# Fitting a minibinder to PilF, mutation by mutation

How can a small protein cover nonpolar side chains while also satisfying the polar and charged groups among them? That is the problem posed by this largely helical site on the Tfp pilus assembly protein PilF from Alphaproteobacteria.

Target sequence: MRCRNSLGPIALAAVLAGGHVAAPAHADQTDPRLDSLFAELDDAESYAEGQRIAEKIWSIWYEHEDPQVREIMARGQRAMESRQLAAALAAFDQAVRLDPDYAEAWNKRATIHFMLGNYEKSLADIERVLALAPRHFGALSGRGLCHMKLGNPRKALDAMEKSLAIHPQQPGTRARAEQLRDRLGERDI

Starting minibinder, 90 residues: MAFSIFDLFQLFQKLAAGGASLEEIFEEILEYIDKQGDDTPEERKFVKKIFKKSDDPDELEKFFKKLDKFDIIAEFNGDSSDDFEKVLKK

Predicted starting complex, target first:
Amino acid sequence: MRCRNSLGPIALAAVLAGGHVAAPAHADQTDPRLDSLFAELDDAESYAEGQRIAEKIWSIWYEHEDPQVREIMARGQRAMESRQLAAALAAFDQAVRLDPDYAEAWNKRATIHFMLGNYEKSLADIERVLALAPRHFGALSGRGLCHMKLGNPRKALDAMEKSLAIHPQQPGTRARAEQLRDRLGERDI
Amino acid sequence: MAFSIFDLFQLFQKLAAGGASLEEIFEEILEYIDKQGDDTPEERKFVKKIFKKSDDPDELEKFFKKLDKFDIIAEFNGDSSDDFEKVLKK
């Protein structure tokens, strides 16, 4: 067995045969396409421009090289659209088990948990999303929602402001942040 | 919006399945909004517009289904949100 500082042709072939070390099966926070898109998103001056850029970012987040994971994610998405929340949860649970480093699978499961009223479970999954993809503005908005439901308005506002700092063109998140600011300002009087 | 459109849709479905009249559903939705602590005249005006669009529970359910992509949950999930006023015009 050769040590790591002596990478011969056999050791290099074993690395190539044993798995993919250089590239993940999906886009992650280091994907080179993302930095320019996030810069564009920060500079977006209209809702339409912001949505177009955000859709490109989310398209990259949703990519996965494994056809089995892609099919499971599509199944979960169809179940959500049909309001079959138990089936959607089962699909996204399978997706996170197949690839625990696939942040978007965690975010979909977090969304389903929120829709079921399981706010603490939704937060746990959101923490996984943000560990894998710190700029995930959807998960930051979701963190804000969960904290609102759990009665933590200051934590809710903090999460929503972080989401808006990344993606300012989110009318639902912006409206909730404004209401929380007013509520917290009234308490100081 | 001080509340999720999805929360209103779930409340509507629960009450309708329980046999509540449209008037009872309307009163319960307004009570829900008031309990959120963030209620404003615009949210109450929005709810009144919804119930003025139809007194038919099936039409109200269809209307709420159109709105389920409209709010902060859509932003959480990565769905495209329609502008609130555009949805009301449909």

Every structure here is computed, and every verdict on binding is a prediction from the modeled interface rather than a measurement.

The binder initially docks through helix 4. Its Ile72, Ile73 and Phe76 cover a target patch that includes Phe114 and Leu145, while its Glu75 and Asn77 supply hydrogen bonds. Each step mutates the current lead, the best design so far.

## Step 1: Phe6 to Ala, Lys65 to Ile, Gly78 to Val

What happens when three peripheral positions change?

Prediction: The combination is predicted to be damaging. Binder Phe6 and Lys65 have no lasting target contacts, and loop residue Gly78 only grazes target Trp58. The variant cannot be placed reliably, so contacts offer no explanation.

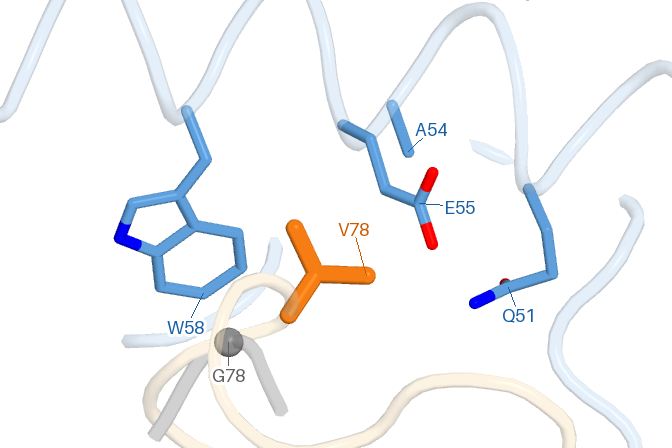
Gly78 to Val near target Gln51 and Trp58, with the old residue gray, the new orange and the target blue. Only one of the repeated predictions is pictured each time, with dashes for its possible hydrogen bonds; only those that persist from model to model count as bonds in the text.

## Step 2: Glu75 to Val, Phe76 to Leu, Asn77 to Gln

How does helix 4 respond to three consecutive mutations?

Prediction: They are expected to be damaging. The original residues hydrogen-bond to target Thr173, Asn107 and Lys108, respectively. No dependable binding mode emerges afterward, and no single mutation can be blamed.

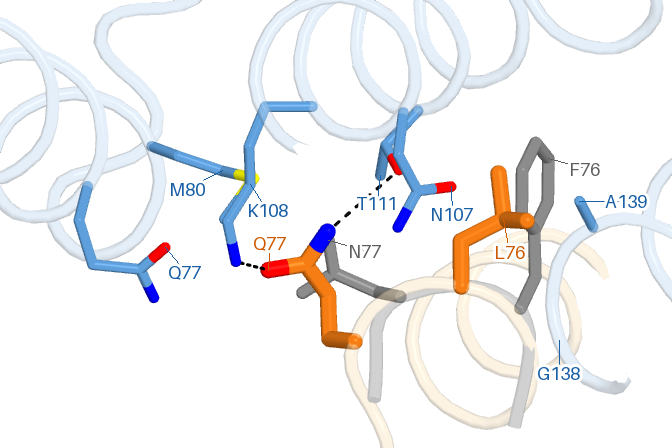
Phe76 to Leu and Asn77 to Gln near target Asn107, Lys108 and Thr111.

## Step 3: Glu75 to Lys

What does reversing one charge in helix 4 do?

Prediction: Reversal is predicted to be damaging. Binder Glu75 accepts hydrogen bonds from target Thr173 and the backbone of Gly172. Lysine's ammonium group cannot do this, which may explain why the variant's docking is uncertain.

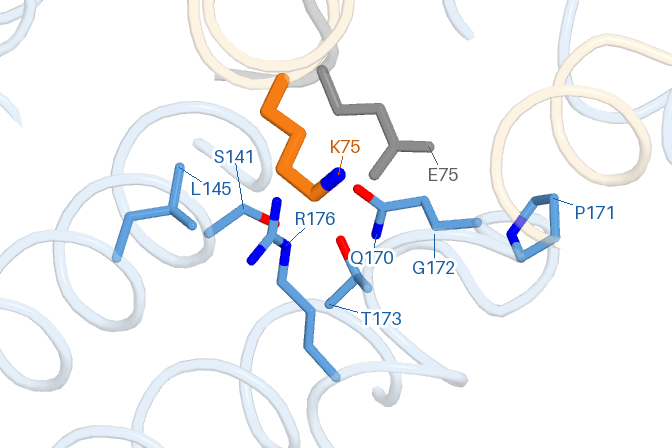
Glu75 to Lys near target Gly172, Thr173 and Arg176.

## Step 4: Tyr32 to Gln, Asp38 to Glu, Ile73 to Val, Phe76 to Trp

What if one nonpolar side chain in helix 4 shrinks while another grows?

Prediction: The set is predicted to be tolerated, and the current lead stays. Binder Val73 only brushes target Phe114, where isoleucine rested firmly. In a shifted pose, binder Trp76 keeps much of phenylalanine's packing and reaches target Gly138 and Leu145, perhaps compensating. Binder positions 32 and 38 remain outside the interface.

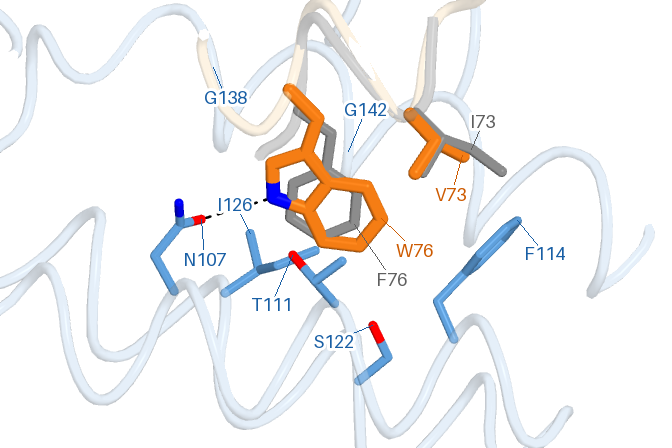
Phe76 to Trp and Ile73 to Val near target Asn107, Thr111 and Phe114.

## Step 5: Ala2 to Trp, Ser4 to Trp, Gly78 to Tyr

How do aromatic rings fare in the binder's loops?

Prediction: Together they are modeled as damaging. Of the original residues, only Gly78 even skims the target, at Trp58. The variant finds no convincing placement, leaving the cause unclear.

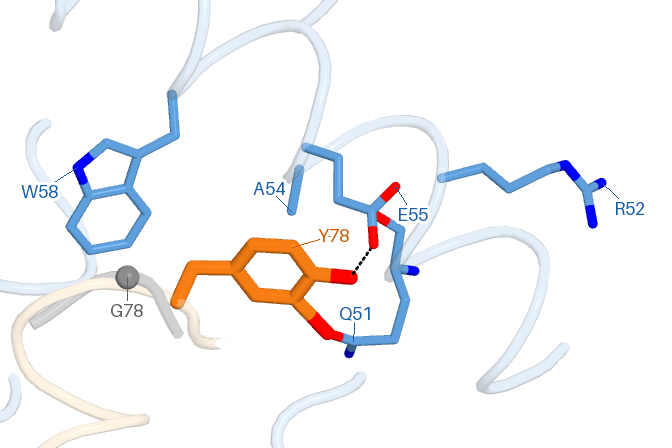
Gly78 to Tyr near target Gln51, Glu55 and Trp58.

## Step 6: Asp68 to Tyr, Asn77 to Gln, Ser80 to Lys

What follows from changing polar residues in and just after helix 4?

Prediction: The effect is predicted to be neutral, so nothing is carried forward. The binder shifts, and its Tyr68 gains contact with target Arg176. Its Gln77 loses the side-chain hydrogen bond to target Lys108 but meets target Met80, while its Lys80 grazes target Tyr47. Gains and losses may cancel.

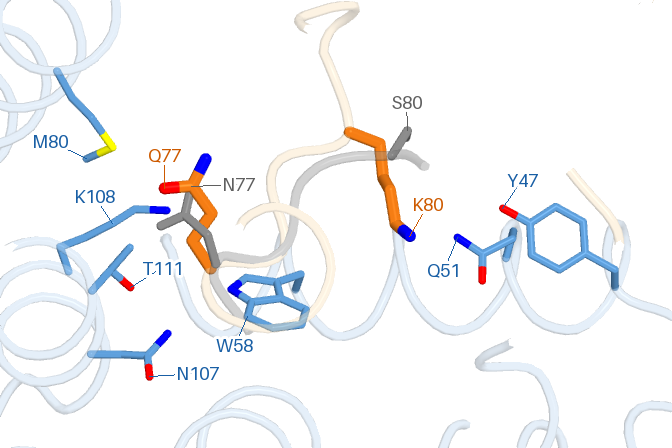
Asn77 to Gln and Ser80 to Lys near target Tyr47, Met80 and Lys108.

## Step 7: Phe6 to Leu, Glu75 to Gly, Ser81 to Asn

What if position 75 loses its side chain alongside two peripheral mutations?

Prediction: This is predicted to be damaging. Docking becomes uncertain, plausibly because glycine removes the carboxylate bonded to target Thr173 and tends to loosen helices. The mutations in binder helices 1 and 5 could also contribute.

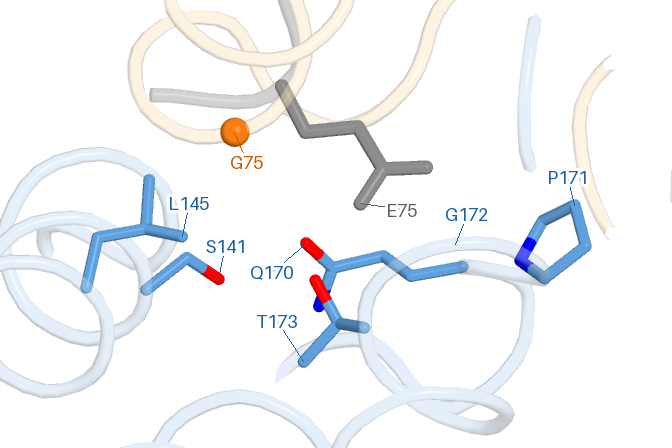
Glu75 to Gly near target Gln170, Gly172 and Thr173.

## Step 8: Phe6 to Leu, Glu75 to Lys, Phe76 to Val, Ser80 to Thr

Does lysine at 75 behave differently in company?

Prediction: A damaging result is again expected. Besides the charge reversal, valine removes the ring lying against target Ala110, Phe114 and Ile126. Without a trustworthy bound structure, its added cost is a guess.

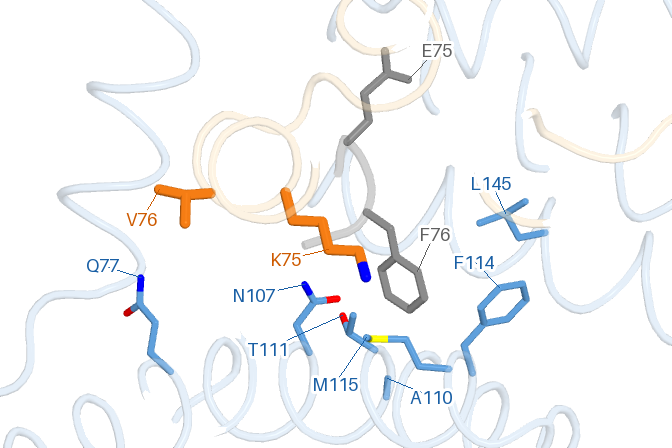
Phe76 to Val and Glu75 to Lys, overlaid on the earlier design's pose, near target Ala110, Thr111 and Phe114.

## Step 9: Gly78 to Val

What does this loop mutation do alone?

Prediction: It is predicted to be damaging, and so could account for step 1. The faint contact with target Trp58 hardly explains why docking becomes unreliable. The loop may need glycine's small size or unusual backbone angles.

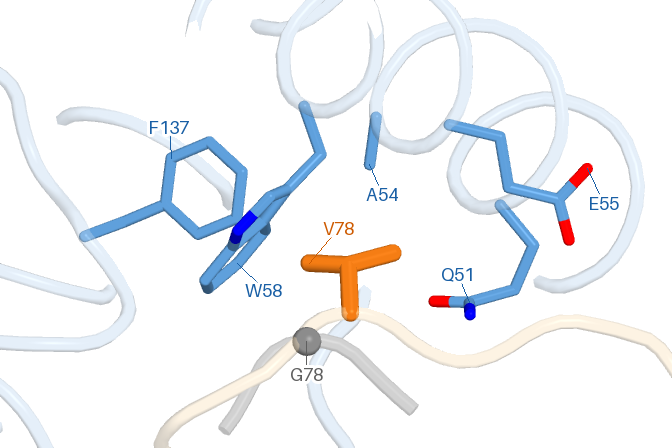
Gly78 to Val near target Ala54, Trp58 and Phe137.

## Step 10: Glu75 to Tyr

Can a phenol stand in for the carboxylate?

Prediction: The swap is modeled as damaging. No clear binding mode appears. In this lead, a bulky, rigid tyrosine probably cannot reproduce glutamate's hydrogen bonds to target Gly172 and Thr173.

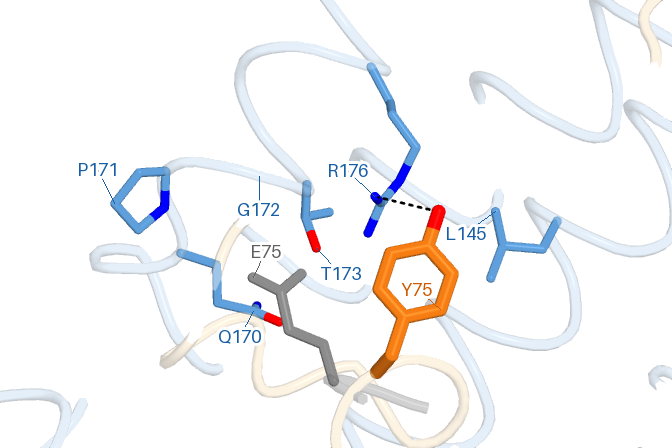
Glu75 to Tyr near target Gly172, Thr173 and Arg176.

## Step 11: Ile72 to Glu

What happens when a packed nonpolar residue in helix 4 becomes acidic?

Prediction: The mutation is predicted to be strongly advantageous and gives a new current lead. Isoleucine lay against target residues including Leu145, Met160 and Arg176. Glutamate instead rests on target Phe114 and Leu145 and forms a salt bridge with Lys149, so its methylenes and charged tip both seem well matched. The binder also shifts, bringing its Met1, Ser4 and Phe6 to target Tyr47, Pro171 and Ala175, respectively.

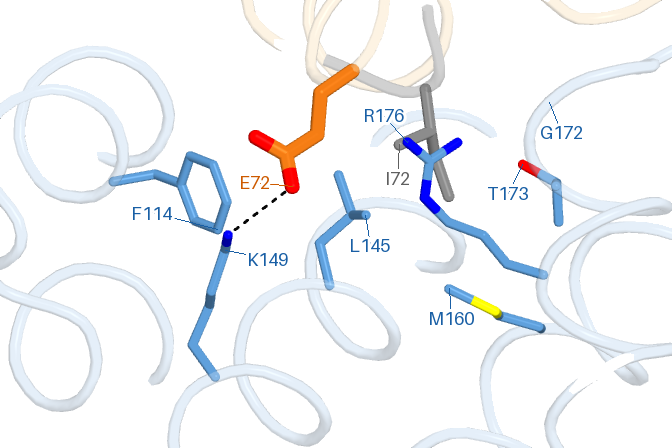
Ile72 to Glu near target Phe114, Leu145 and Lys149.

## Step 12: Met1 to Ser, Glu72 to Asp, Ile73 to Ala, Glu75 to Ile

How do three shorter side chains and a nonpolar position 75 fare?

Prediction: The set is expected to be severely damaging. Binder Asp72 pairs with target Arg176 instead of Lys149, and binder Ala73 loses target Phe114. The binder's Ile75 exchanges hydrogen bonds for packing, while its Ser1 keeps the backbone bond to target Tyr47. Reduced reach at 72 and 73 is a possible cause, though not isolated.

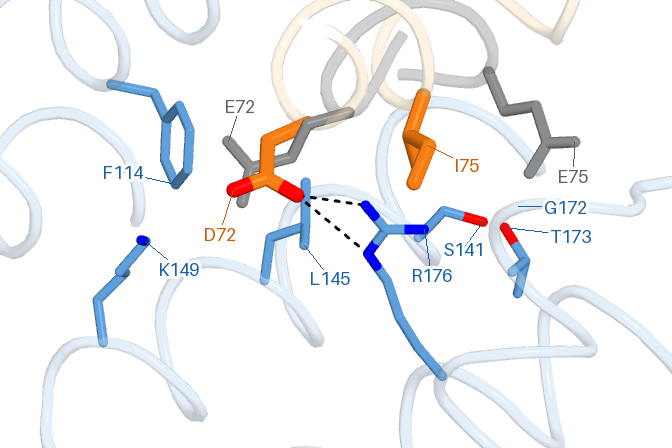
Glu75 to Ile and Glu72 to Asp near target Leu145, Lys149 and Arg176.

## Step 13: Gln10 to Leu, Phe70 to Val, Phe76 to Met

What if helix 4 gives up two rings while helix 1 gains a leucine?

Prediction: The trio is predicted to be advantageous and joins the current lead. Flexible binder Met76 retains target Phe114, Gly142 and Leu145 but leaves Ala110 and Ile126. Binder Asp71, Glu72 and Glu75 all gain salt bridges to target Arg176, which may outweigh the lost packing. Binder Leu10 and Val70 make little or no contact, but indirect effects remain possible.

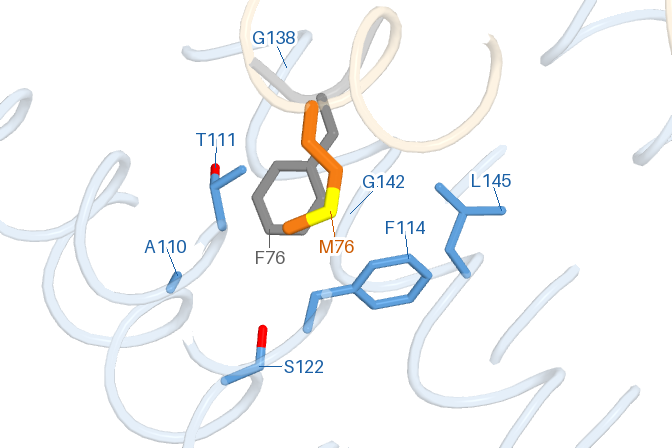
Phe76 to Met near target Phe114, Gly142 and Leu145.

## Step 14: Phe3 to Thr, Asp39 to Asn, Glu75 to Ile, Asn77 to Val

What comes of making two polar contacts nonpolar while altering two loops?

Prediction: This is modeled as advantageous, and all four mutations are kept. Binder Ile75 gives up bonds to target Thr173 and Arg176 and nestles against Ser141, Leu145 and Gly172. Binder Val77 releases target Lys108 but stays on Thr111. Neither new loop residue holds a contact. Since Ile75 also appears in step 12, packing apparently replaces polar bonds here only in suitable surroundings.

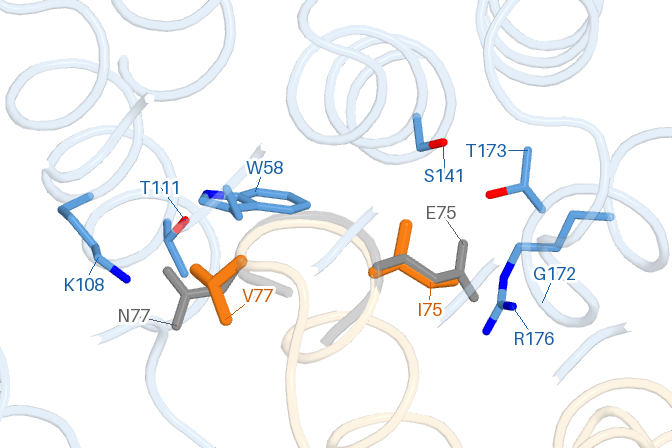
Glu75 to Ile and Asn77 to Val near target Thr111, Ser141 and Gly172.

## Step 15: Phe6 to Gln, Val70 to Glu, Asp71 to Ile, Glu72 to Asn

What if helix 4's charges are rearranged and helix 1 loses a ring?

Prediction: The combination is predicted to be highly damaging. Binder positions 71 and 72 lose their salt bridges to target Arg176 and Lys149, and binder position 6 leaves target Ala175, Arg176 and Gln179 for Pro171. The shifted pose offers new salt bridges, including binder Glu70 to target Arg83, but these apparently fail to compensate.

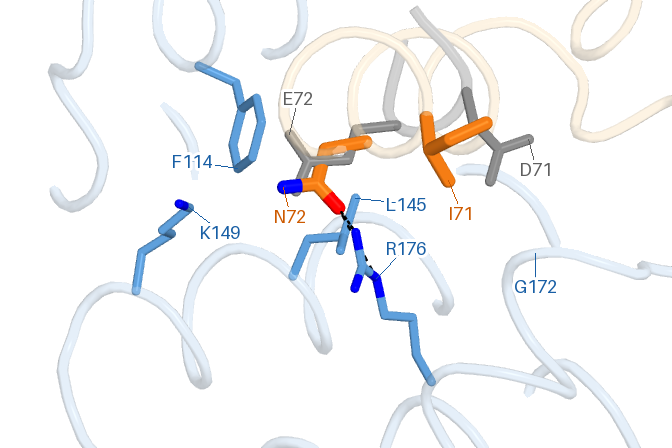
Glu72 to Asn and Asp71 to Ile near target Lys149 and Arg176.

## Step 16: Val77 to Ser

Does it matter whether position 77 is nonpolar?

Prediction: Serine is predicted to be tolerated, though the current lead keeps valine. Both touch target Thr111. Binder Ser77 adds a backbone hydrogen bond to target Lys108, which also pairs with binder Asp79. Binder Met76 loses target Thr111, possibly offsetting these gains.

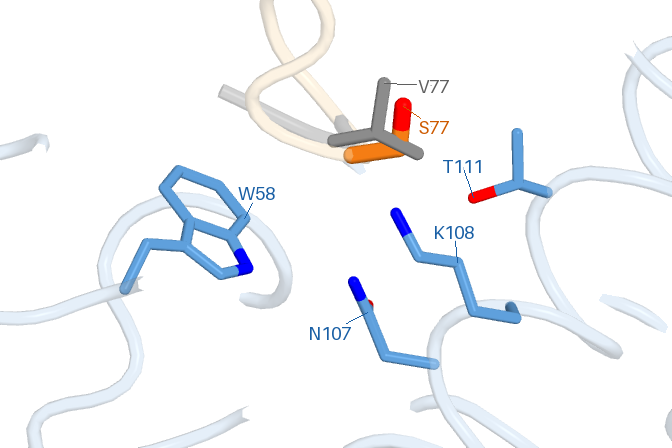
Val77 to Ser near target Lys108 and Thr111.

## What this target wants from a binder

The best design comes from step 14 and is predicted to bind far better than the start, with a confidently modeled interface. It carries Phe3 to Thr, Gln10 to Leu, Asp39 to Asn, Phe70 to Val, Ile72 to Glu, Glu75 to Ile, Phe76 to Met and Asn77 to Val.

Final sequence: MATSIFDLFLLFQKLAAGGASLEEIFEEILEYIDKQGDNTPEERKFVKKIFKKSDDPDELEKFFKKLDKVDEIAIMVGDSSDDFEKVLKK

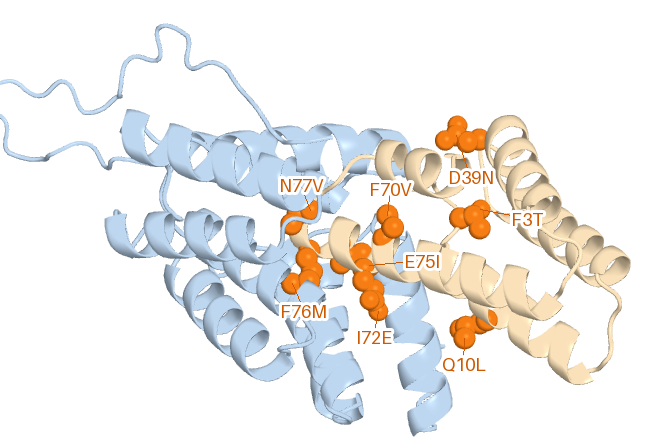
The final complex, with the target pale blue, the binder pale orange and side chains that differ from the start as orange spheres.

The predictions favor a helix 4 that combines nonpolar packing with well-placed acids. Binder Glu72, reaching target Lys149, has the clearest support, while binder Asp68 and Asp71 pair with target Arg176. Binder Ile73, Ile75 and Met76 cover the target surface around Thr111, Phe114 and Leu145, and binder Phe6 adds a ring against target Ala175. Large nonpolar side chains appear to suit binder position 76, whereas 77 accepts valine or serine.

The predictions disfavor enlarging binder Gly78, and combinations that shorten Glu72 while trimming Ile73 or removing Asp71. At binder position 75, they disfavor lysine and tyrosine in the starting design and support isoleucine only with suitable accompanying residues.